Side-chain edits at an antibody interface with a carrier domain

The target is a carrier domain-containing protein from Hyphomicrobiales.

Target sequence: MSTIRQAVVDILVERGGDPSIDPGEALFTSGRLDSVAAVQIMLVLERDFGIDLAEADFDISRLDTLNDLEQLVSA

Starting antibody Fv, numbered sequentially along each chain: VH: QVQLVQSGAEVKKPGASVKVSCKAFGYTFWDSLMHWVRQAPGQGLEWVGWILPSESYTRYAQKFQGRVTMTRDTSISTAYMELSRLRSDDTAVYYCARDLYHSSDGLASWGQGTMVTVSS VL: DIQMTQSPSSVSASVGDRVTIACQASQYIDYRLNWYQQRPGKAPQLLIYAASTLQSGVPSRFSGSGSGTDFTLTINSLQPEDFATYYCQQLPIVPVTFGGGTKLEIK

Predicted starting complex, target first:
Amino acid sequence: MSTIRQAVVDILVERGGDPSIDPGEALFTSGRLDSVAAVQIMLVLERDFGIDLAEADFDISRLDTLNDLEQLVSA
Amino acid sequence: QVQLVQSGAEVKKPGASVKVSCKAFGYTFWDSLMHWVRQAPGQGLEWVGWILPSESYTRYAQKFQGRVTMTRDTSISTAYMELSRLRSDDTAVYYCARDLYHSSDGLASWGQGTMVTVSS
Amino acid sequence: DIQMTQSPSSVSASVGDRVTIACQASQYIDYRLNWYQQRPGKAPQLLIYAASTLQSGVPSRFSGSGSGTDFTLTINSLQPEDFATYYCQQLPIVPVTFGGGTKLEIK
């Protein structure tokens, strides 16, 4: 199973971005990831990590770094 | 030059369903989110949901959950929105709108709108 | 859900005026705020995305500012074609939400 970090790197590469990411670097608020990338990450979280994103208050932009995403999937 | 062309106006009775189409031109259909937004006469804009065509992955506003289905046919670059169990307060213009592709989130291209009238 | 509160709901102004429209989000959205113009009988058109970036083809008399929760659309030297309804919108937080709109009318 790919890590969430590897999934983010793969999405960046598919979308023409620089795969070099610091763990604390802003992804969404910096504009490194667009709306489609955000949705692709949501899909990965649901399908591959079993995260329930159907809750009304879920906000993918609060998970703005690789560290944030790793914490989410480790819980 | 992106263009979104929607199906024609519909008149429906309460309890029926409507399916609105949105055909896309001038961009890679499966690589952009397609939103649906409605506007009741004299009212503001109300988000219905979006679909990511490449994955057929959807999210809907809670108000429409269970009554709306968004689909697509990638072979003809067309998105669909079906709304069931119609009631009079579903009377609105329904727009499809494309999300911006790179690094920014905006609805840069809109269809011309489809008027759906629900009346006895 | 994020509530987007626009003010004022309407404003009367003259050609040449400077008009400011406010939008407030109920929680932090950083720069993820868009502005749309809708002329009567037409689909909305994107004016500004990411709080302050003008969409291609939008005249420089339009500007956007703000971050976090408080945002402003400014129209300098109002033109006849600017009389329309303006909406703010946050994205990508689900559900996507629009402000209630600000109708800009000729005085």

All structures and binding effects here are computed and would need experimental confirmation.

Variant 1. The VH Arg59→Ile and VL Asp30→Thr edits are predicted to compromise affinity relative to the starting design, our template. VH Arg59 lies against target Met42 and Leu53 and hydrogen-bonds to the Leu53 backbone, while VL Asp30 touches target Thr29. An isoleucine side chain cannot donate that bond, which may matter, but the variant has no reliable modelled structure. Neither edit is kept.

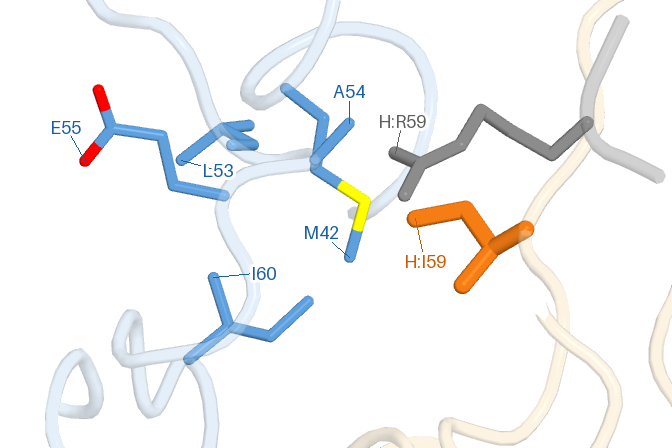
VH Arg59→Ile near target Met42 and Leu53, with the old side chain gray, the new one orange and target residues blue. These views use one predicted model apiece and draw its polar contacts as dashes; the text goes by what most predictions agree on, which may be fewer bonds.

Variant 2. The predicted outcome of VH Glu55→Arg with VH Arg59→Lys is a large loss of binding. VH Glu55 rests on target Leu43 and forms a salt bridge with target Arg47, so arginine would bring like charges together. Lysine keeps the charge of VH Arg59 but may miss its bond to the target backbone. Both ideas are inferences, since the variant cannot be placed confidently. The template stays.

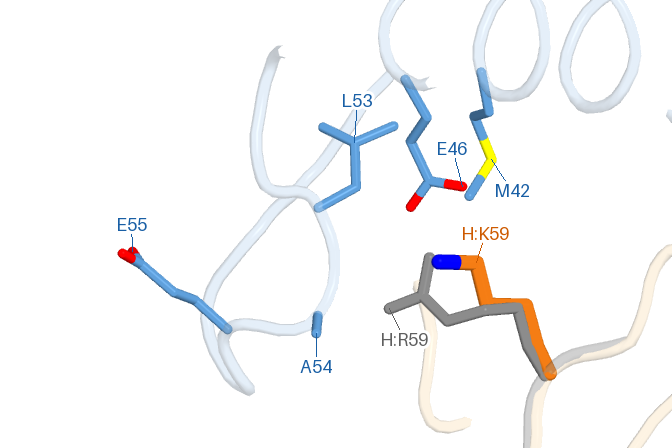
VH Arg59→Lys, overlaid on the template's pose, near target Met42, Glu46 and Leu53.

Variant 3. The expectation is that VH Leu33→Asn with VH Asp99→Arg greatly weakens binding. In the template, VH Leu33 covers Ser35 and Val39 on a target helix, and VH Asp99 hydrogen-bonds to the same serine. The new contacts are uncertain, but asparagine offers less nonpolar surface and the long arginine may crowd the site. Both edits are dropped.

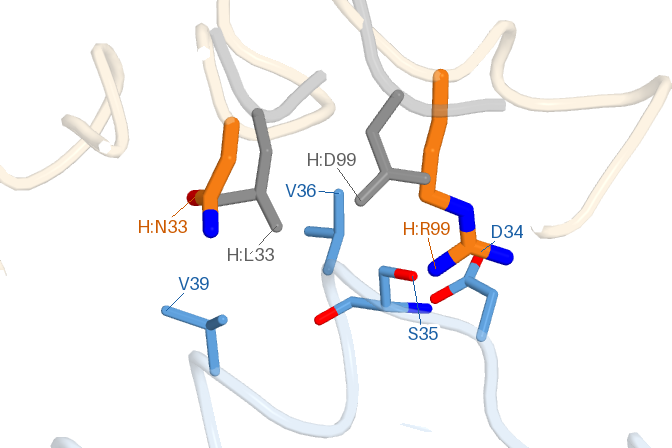
VH Leu33→Asn and Asp99→Arg, overlaid on the template's pose, near target Ser35 and Val39.

Variant 4. According to the structural model, VH Leu52→Asn with VL Asp30→Tyr sharply decreases binding. The original residues touch target Val39 and Thr29, respectively. A polar amide may suit the valine poorly, or the ring may be too bulky beside the threonine; no dependable structure emerges to settle this. The template is retained.

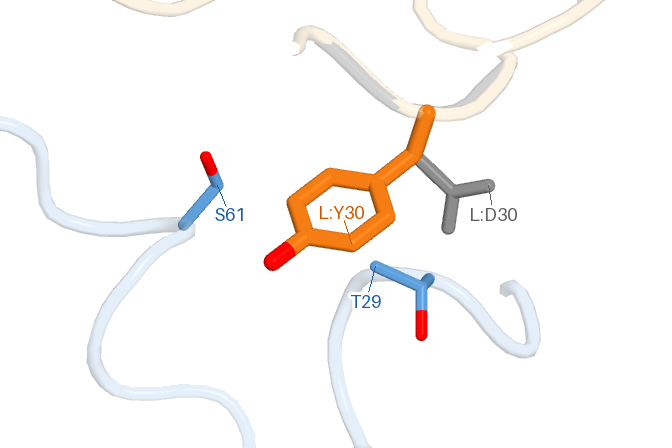
VL Asp30→Tyr, overlaid on the template's pose, near target Thr29 and Ser61.

Variant 5. When VH Trp50→Ile and VH Tyr57→Val are applied, binding is expected to weaken greatly. Both original rings lie against target Val39 and Met42, and VH Tyr57 also reaches target Leu43 and hydrogen-bonds to target Glu46. Smaller side chains probably leave this helix face poorly covered, and valine lacks the hydroxyl, though the variant's geometry is unresolved. Both rings stay.

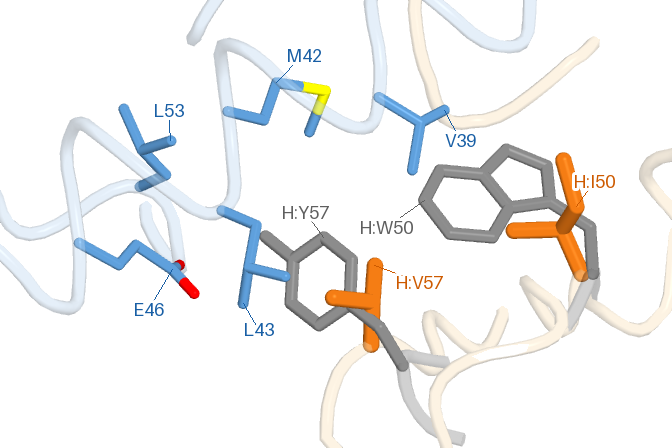
VH Trp50→Ile and Tyr57→Val, overlaid on the template's pose, near target Val39, Met42 and Glu46.

Variant 6. Against the target, the form with VH Ser32→His and VH Ser103→Leu is predicted to perform better than the template. VH position 32 only grazes target Val36, before and after. VH Ser103 hardly reaches target Asp34, whereas leucine settles against target Ser35, Ala38 and Ile60. Added nonpolar packing is a plausible cause, although the edits are not separated and the binder also shifts: VH Leu52 gains target Val36, while VH Tyr57 and Arg59 leave target Met42. This variant becomes the template.

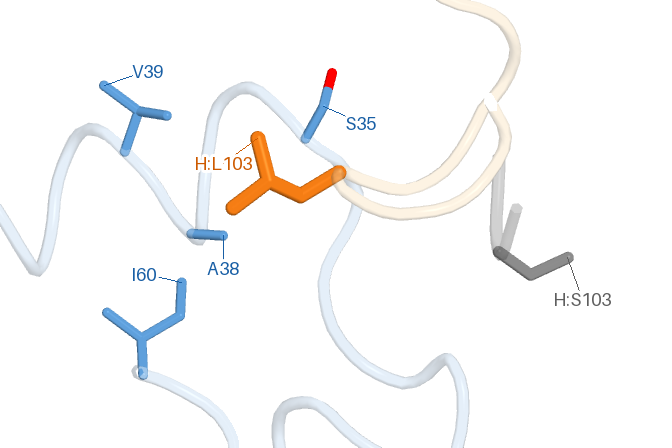
VH Ser103→Leu near target Ser35, Ala38 and Ile60, with the old binder overlaid on the new pose.

Variant 7. The VH Ser104→Thr and VL Pro92→Leu edits boost predicted affinity. VH Ser104 has no stable contact, and threonine only brushes target Phe28 and Ile60. VL Pro92 skims the target, but leucine packs against target Ile60 and Ser61 and forms a main-chain hydrogen bond with Ile60. Proline lacks a backbone NH, so replacing it may be what permits this pairing. Both edits enter the template.

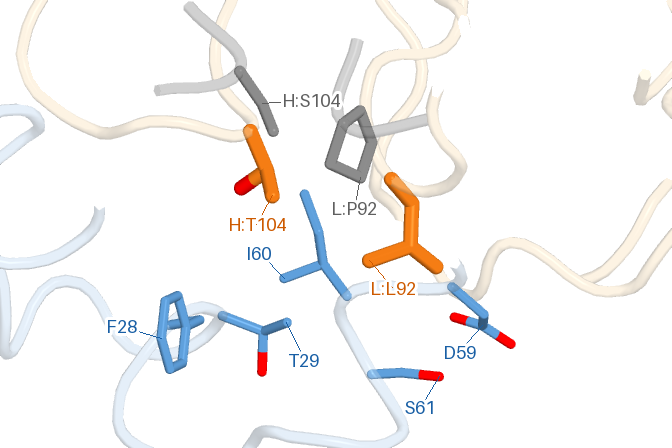
VL Pro92→Leu and VH Ser104→Thr near target Phe28, Ile60 and Ser61.

Variant 8. The computed outcome of VH His102→Thr with VL Arg32→Asn is a gain in binding. The histidine and arginine hydrogen-bond to the target backbone at Leu33 and Thr29, respectively, while their smaller replacements make only glancing contact. These local losses do not explain the gain. Elsewhere, VL Val94 acquires a main-chain hydrogen bond with target Asp57, so that binder loop may sit better. Both edits are carried forward.

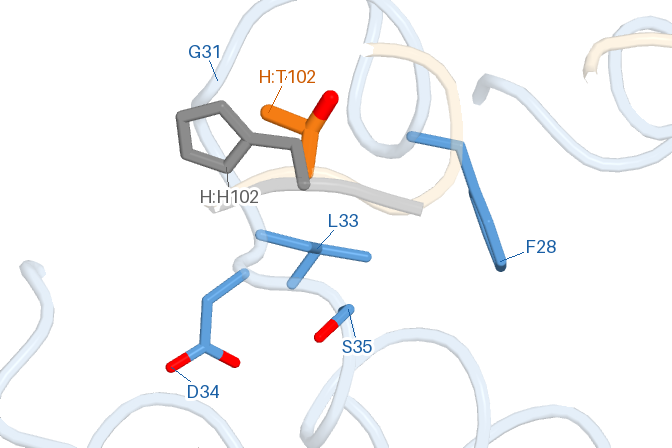
VH His102→Thr near target Gly31, Leu33 and Asp34.

Variant 9. The prediction is that VL Leu92→Gln with VL Ile93→Asn weakens binding. Glutamine keeps the main-chain bond to target Ile60 but no longer packs against that residue. Asparagine touches target Asp59 without reaching target Asp57 as isoleucine does. VL Val94 also loses its bond to target Asp57 and its packing against target Phe58, suggesting that the polar pair loosens this stretch. The template is unchanged.

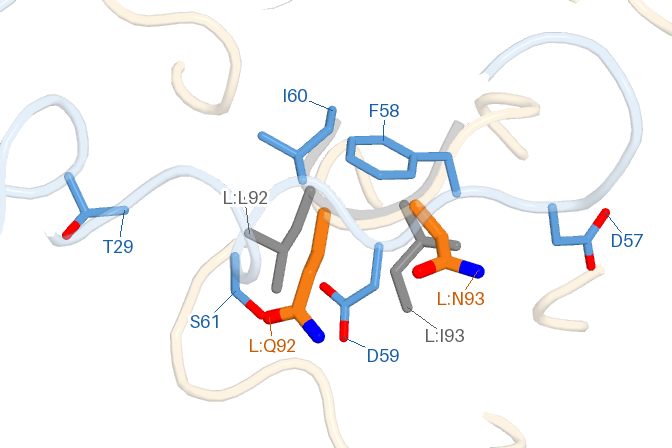
VL Leu92→Gln and Ile93→Asn beside target Asp57, Asp59 and Ile60.

Variant 10. According to the model, VH Ser54→Tyr with VL Ile93→Tyr greatly decreases binding. VH Ser54 sits just within reach of target Gln40, and VL Ile93 lies against target Asp57 and Asp59. Either site may lack room for a ring, but without a trustworthy structure the cause stays open. Neither edit is kept.

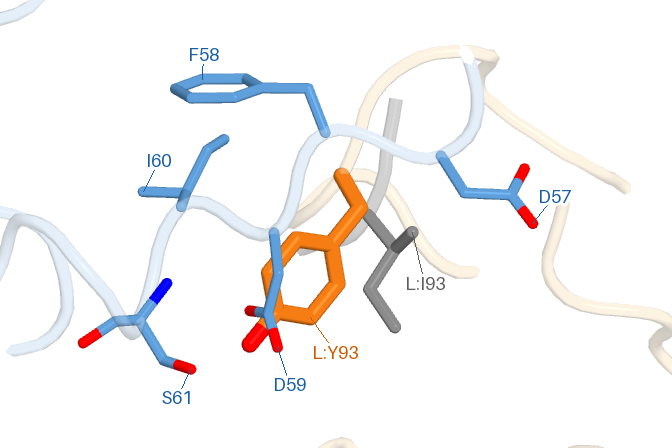
VL Ile93→Tyr, overlaid on the template's pose, near target Asp57 and Asp59.

Variant 11. When VH Ser54→Thr and VL Leu92→Asn are applied, binding is expected to weaken. Threonine, like serine, makes only marginal contact near target Gln40. Asparagine keeps the main-chain bond and adds a hydrogen bond to target Asp59, but gives up leucine's packing against target Ile60 and Ser61. VL Val94 loses the same contacts as in variant 9. The new hydrogen bond apparently does not repay these losses, and the template stays.

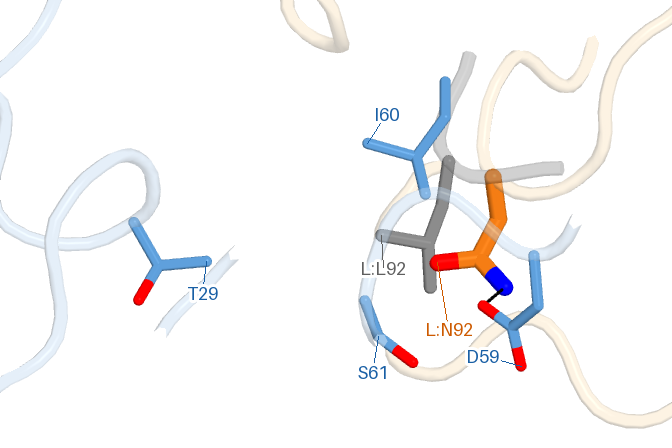
VL Leu92→Asn near target Asp59, Ile60 and Ser61.

Variant 12. The form with VH Leu52→Tyr and VL Asn32→Tyr is computed to perform worse than the template. VH Tyr52 retains leucine's contacts with target Val36 and Val39, reaches target Leu43 and hydrogen-bonds to target Gln40. VL Tyr32 turns a faint contact with target Thr29 into a hydrogen bond. These additions do not explain the decline, but VL Val94 loses its bond to target Asp57, so the rings may disturb the fit elsewhere. Both edits are dropped.

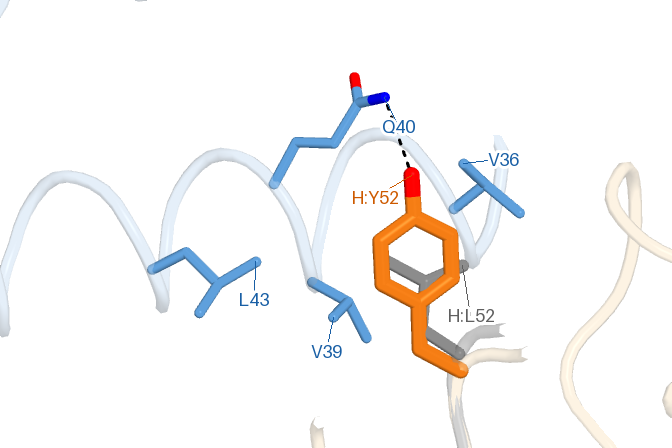
VH Leu52→Tyr near target Val36, Val39, Gln40 and Leu43.

Variant 13. The VH Leu33→Asp and VL Leu92→Asn edits severely compromise predicted affinity. Aspartate still lies against target Ser35 and Val39. Asparagine trades packing for hydrogen bonds to target Asp59 and Ser61, and VL Val94 again loses its bond to target Asp57. Variant 11 shares this asparagine and suffers less, which suggests an extra cost for placing a charge against the nonpolar target Val39. The template is retained.

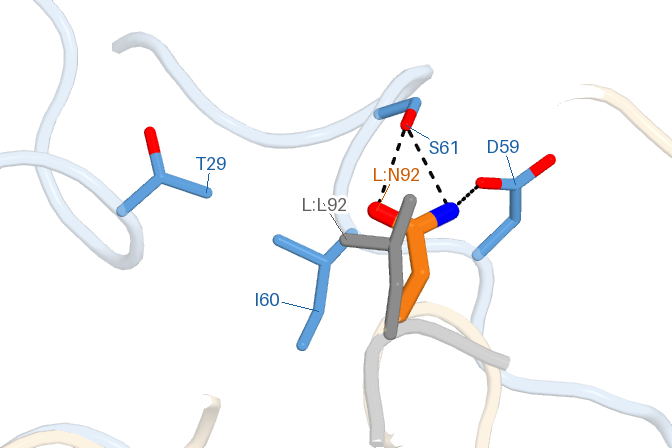
VL Leu92→Asn with target Thr29, Asp59, Ile60 and Ser61.

Variant 14. The modelled outcome of VH Glu55→Phe with VH Arg59→Leu is a large loss of binding. VH position 55 moves from target Leu43 to Met42 and Leu53, and leucine forfeits arginine's bond to the target Leu53 backbone. The binder shifts, separating VH Asp31 from target Arg15, and VH Leu33 and Asp99 from target Ser35. The original polar pair may help hold the binder in register. Neither edit is kept.

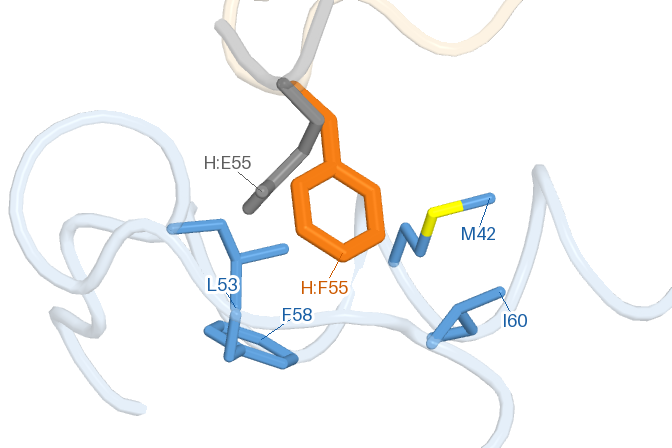
VH Glu55→Phe near target Met42 and Leu53, with the old binder overlaid on the new pose.

Variant 15. The expectation is that VL Leu91→Trp with VL Val94→Gln leaves binding about unchanged. Tryptophan meets target Ile60 more fully than leucine does. Glutamine preserves valine's main-chain bonds to target Asp57 and Phe58 and adds a hydrogen bond to the target Leu53 backbone. The extra contacts bring no clear benefit, perhaps because burying a polar group has its own cost. The template stays.

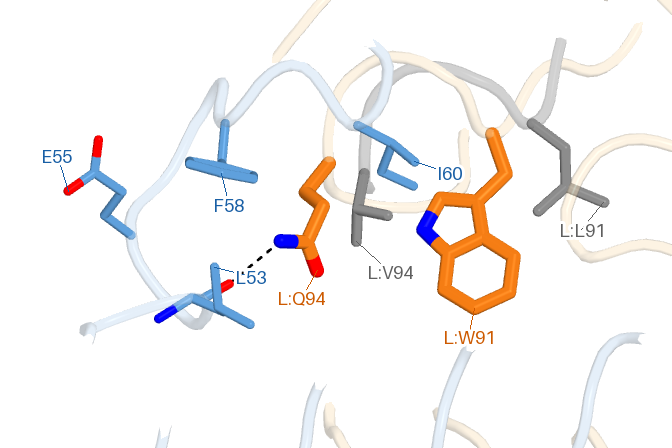
VL Leu91→Trp and Val94→Gln near target Leu53, Phe58 and Ile60.

Variant 16. According to the structural model, VL Leu92→Phe with VL Ile93→Val decreases binding. Both replacements keep their predecessors' target partners, so the direct contacts offer no explanation. VL Val94 does lose its bond to target Asp57, hinting that side-chain shape matters here as well as nonpolar character. Both edits are dropped.

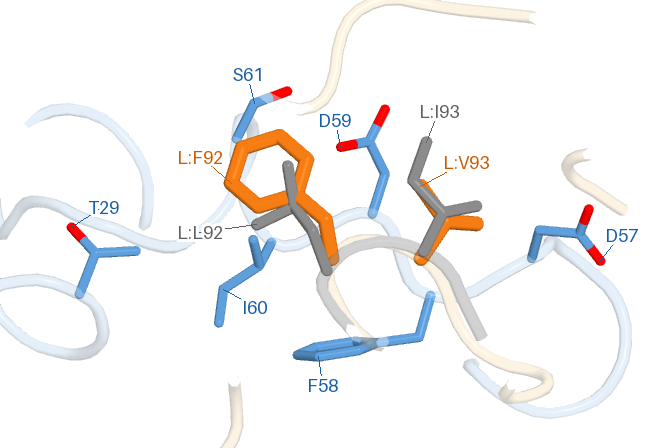
VL Leu92→Phe and Ile93→Val beside target Asp57, Asp59, Ile60 and Ser61.

The best design overall is variant 8, predicted to bind far better than the start, with a confidently modelled interface. It carries VH Ser32→His, His102→Thr, Ser103→Leu and Ser104→Thr, plus VL Arg32→Asn and Pro92→Leu.

Final sequence: VH: QVQLVQSGAEVKKPGASVKVSCKAFGYTFWDHLMHWVRQAPGQGLEWVGWILPSESYTRYAQKFQGRVTMTRDTSISTAYMELSRLRSDDTAVYYCARDLYTLTDGLASWGQGTMVTVSS VL: DIQMTQSPSSVSASVGDRVTIACQASQYIDYNLNWYQQRPGKAPQLLIYAASTLQSGVPSRFSGSGSGTDFTLTINSLQPEDFATYYCQQLLIVPVTFGGGTKLEIK

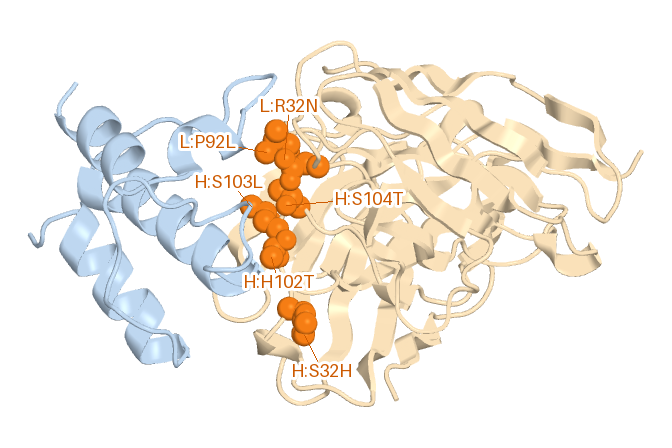
The whole final complex, with the target pale blue, the binder pale orange and side chains that differ from the start as orange spheres.

The predictions favor nonpolar cover for the target's helical face around Val39: leucines at VH 33, 52 and 103, and the rings of VH Trp50 and Tyr57. Around this core they favor matched polar partners, with VH Asp31 at target Arg15, VH Asp99 at target Ser35, VH Tyr57 at target Glu46 and VH Arg59 at the target Leu53 backbone, while VH Glu55 stays beside target Leu43.

Along target Asp57 to Ser61, they favor main-chain pairing with VL 92 and 94, supported by leucine at VL 92 and isoleucine at VL 93; VL 94 can accommodate valine or glutamine. Because the edits come in pairs, the cautions for single positions are tentative: avoid polar or charged replacements against target Val39, smaller residues at VH 50 and 57, and added bulk or hydrogen bonds that come at the expense of the backbone pairing.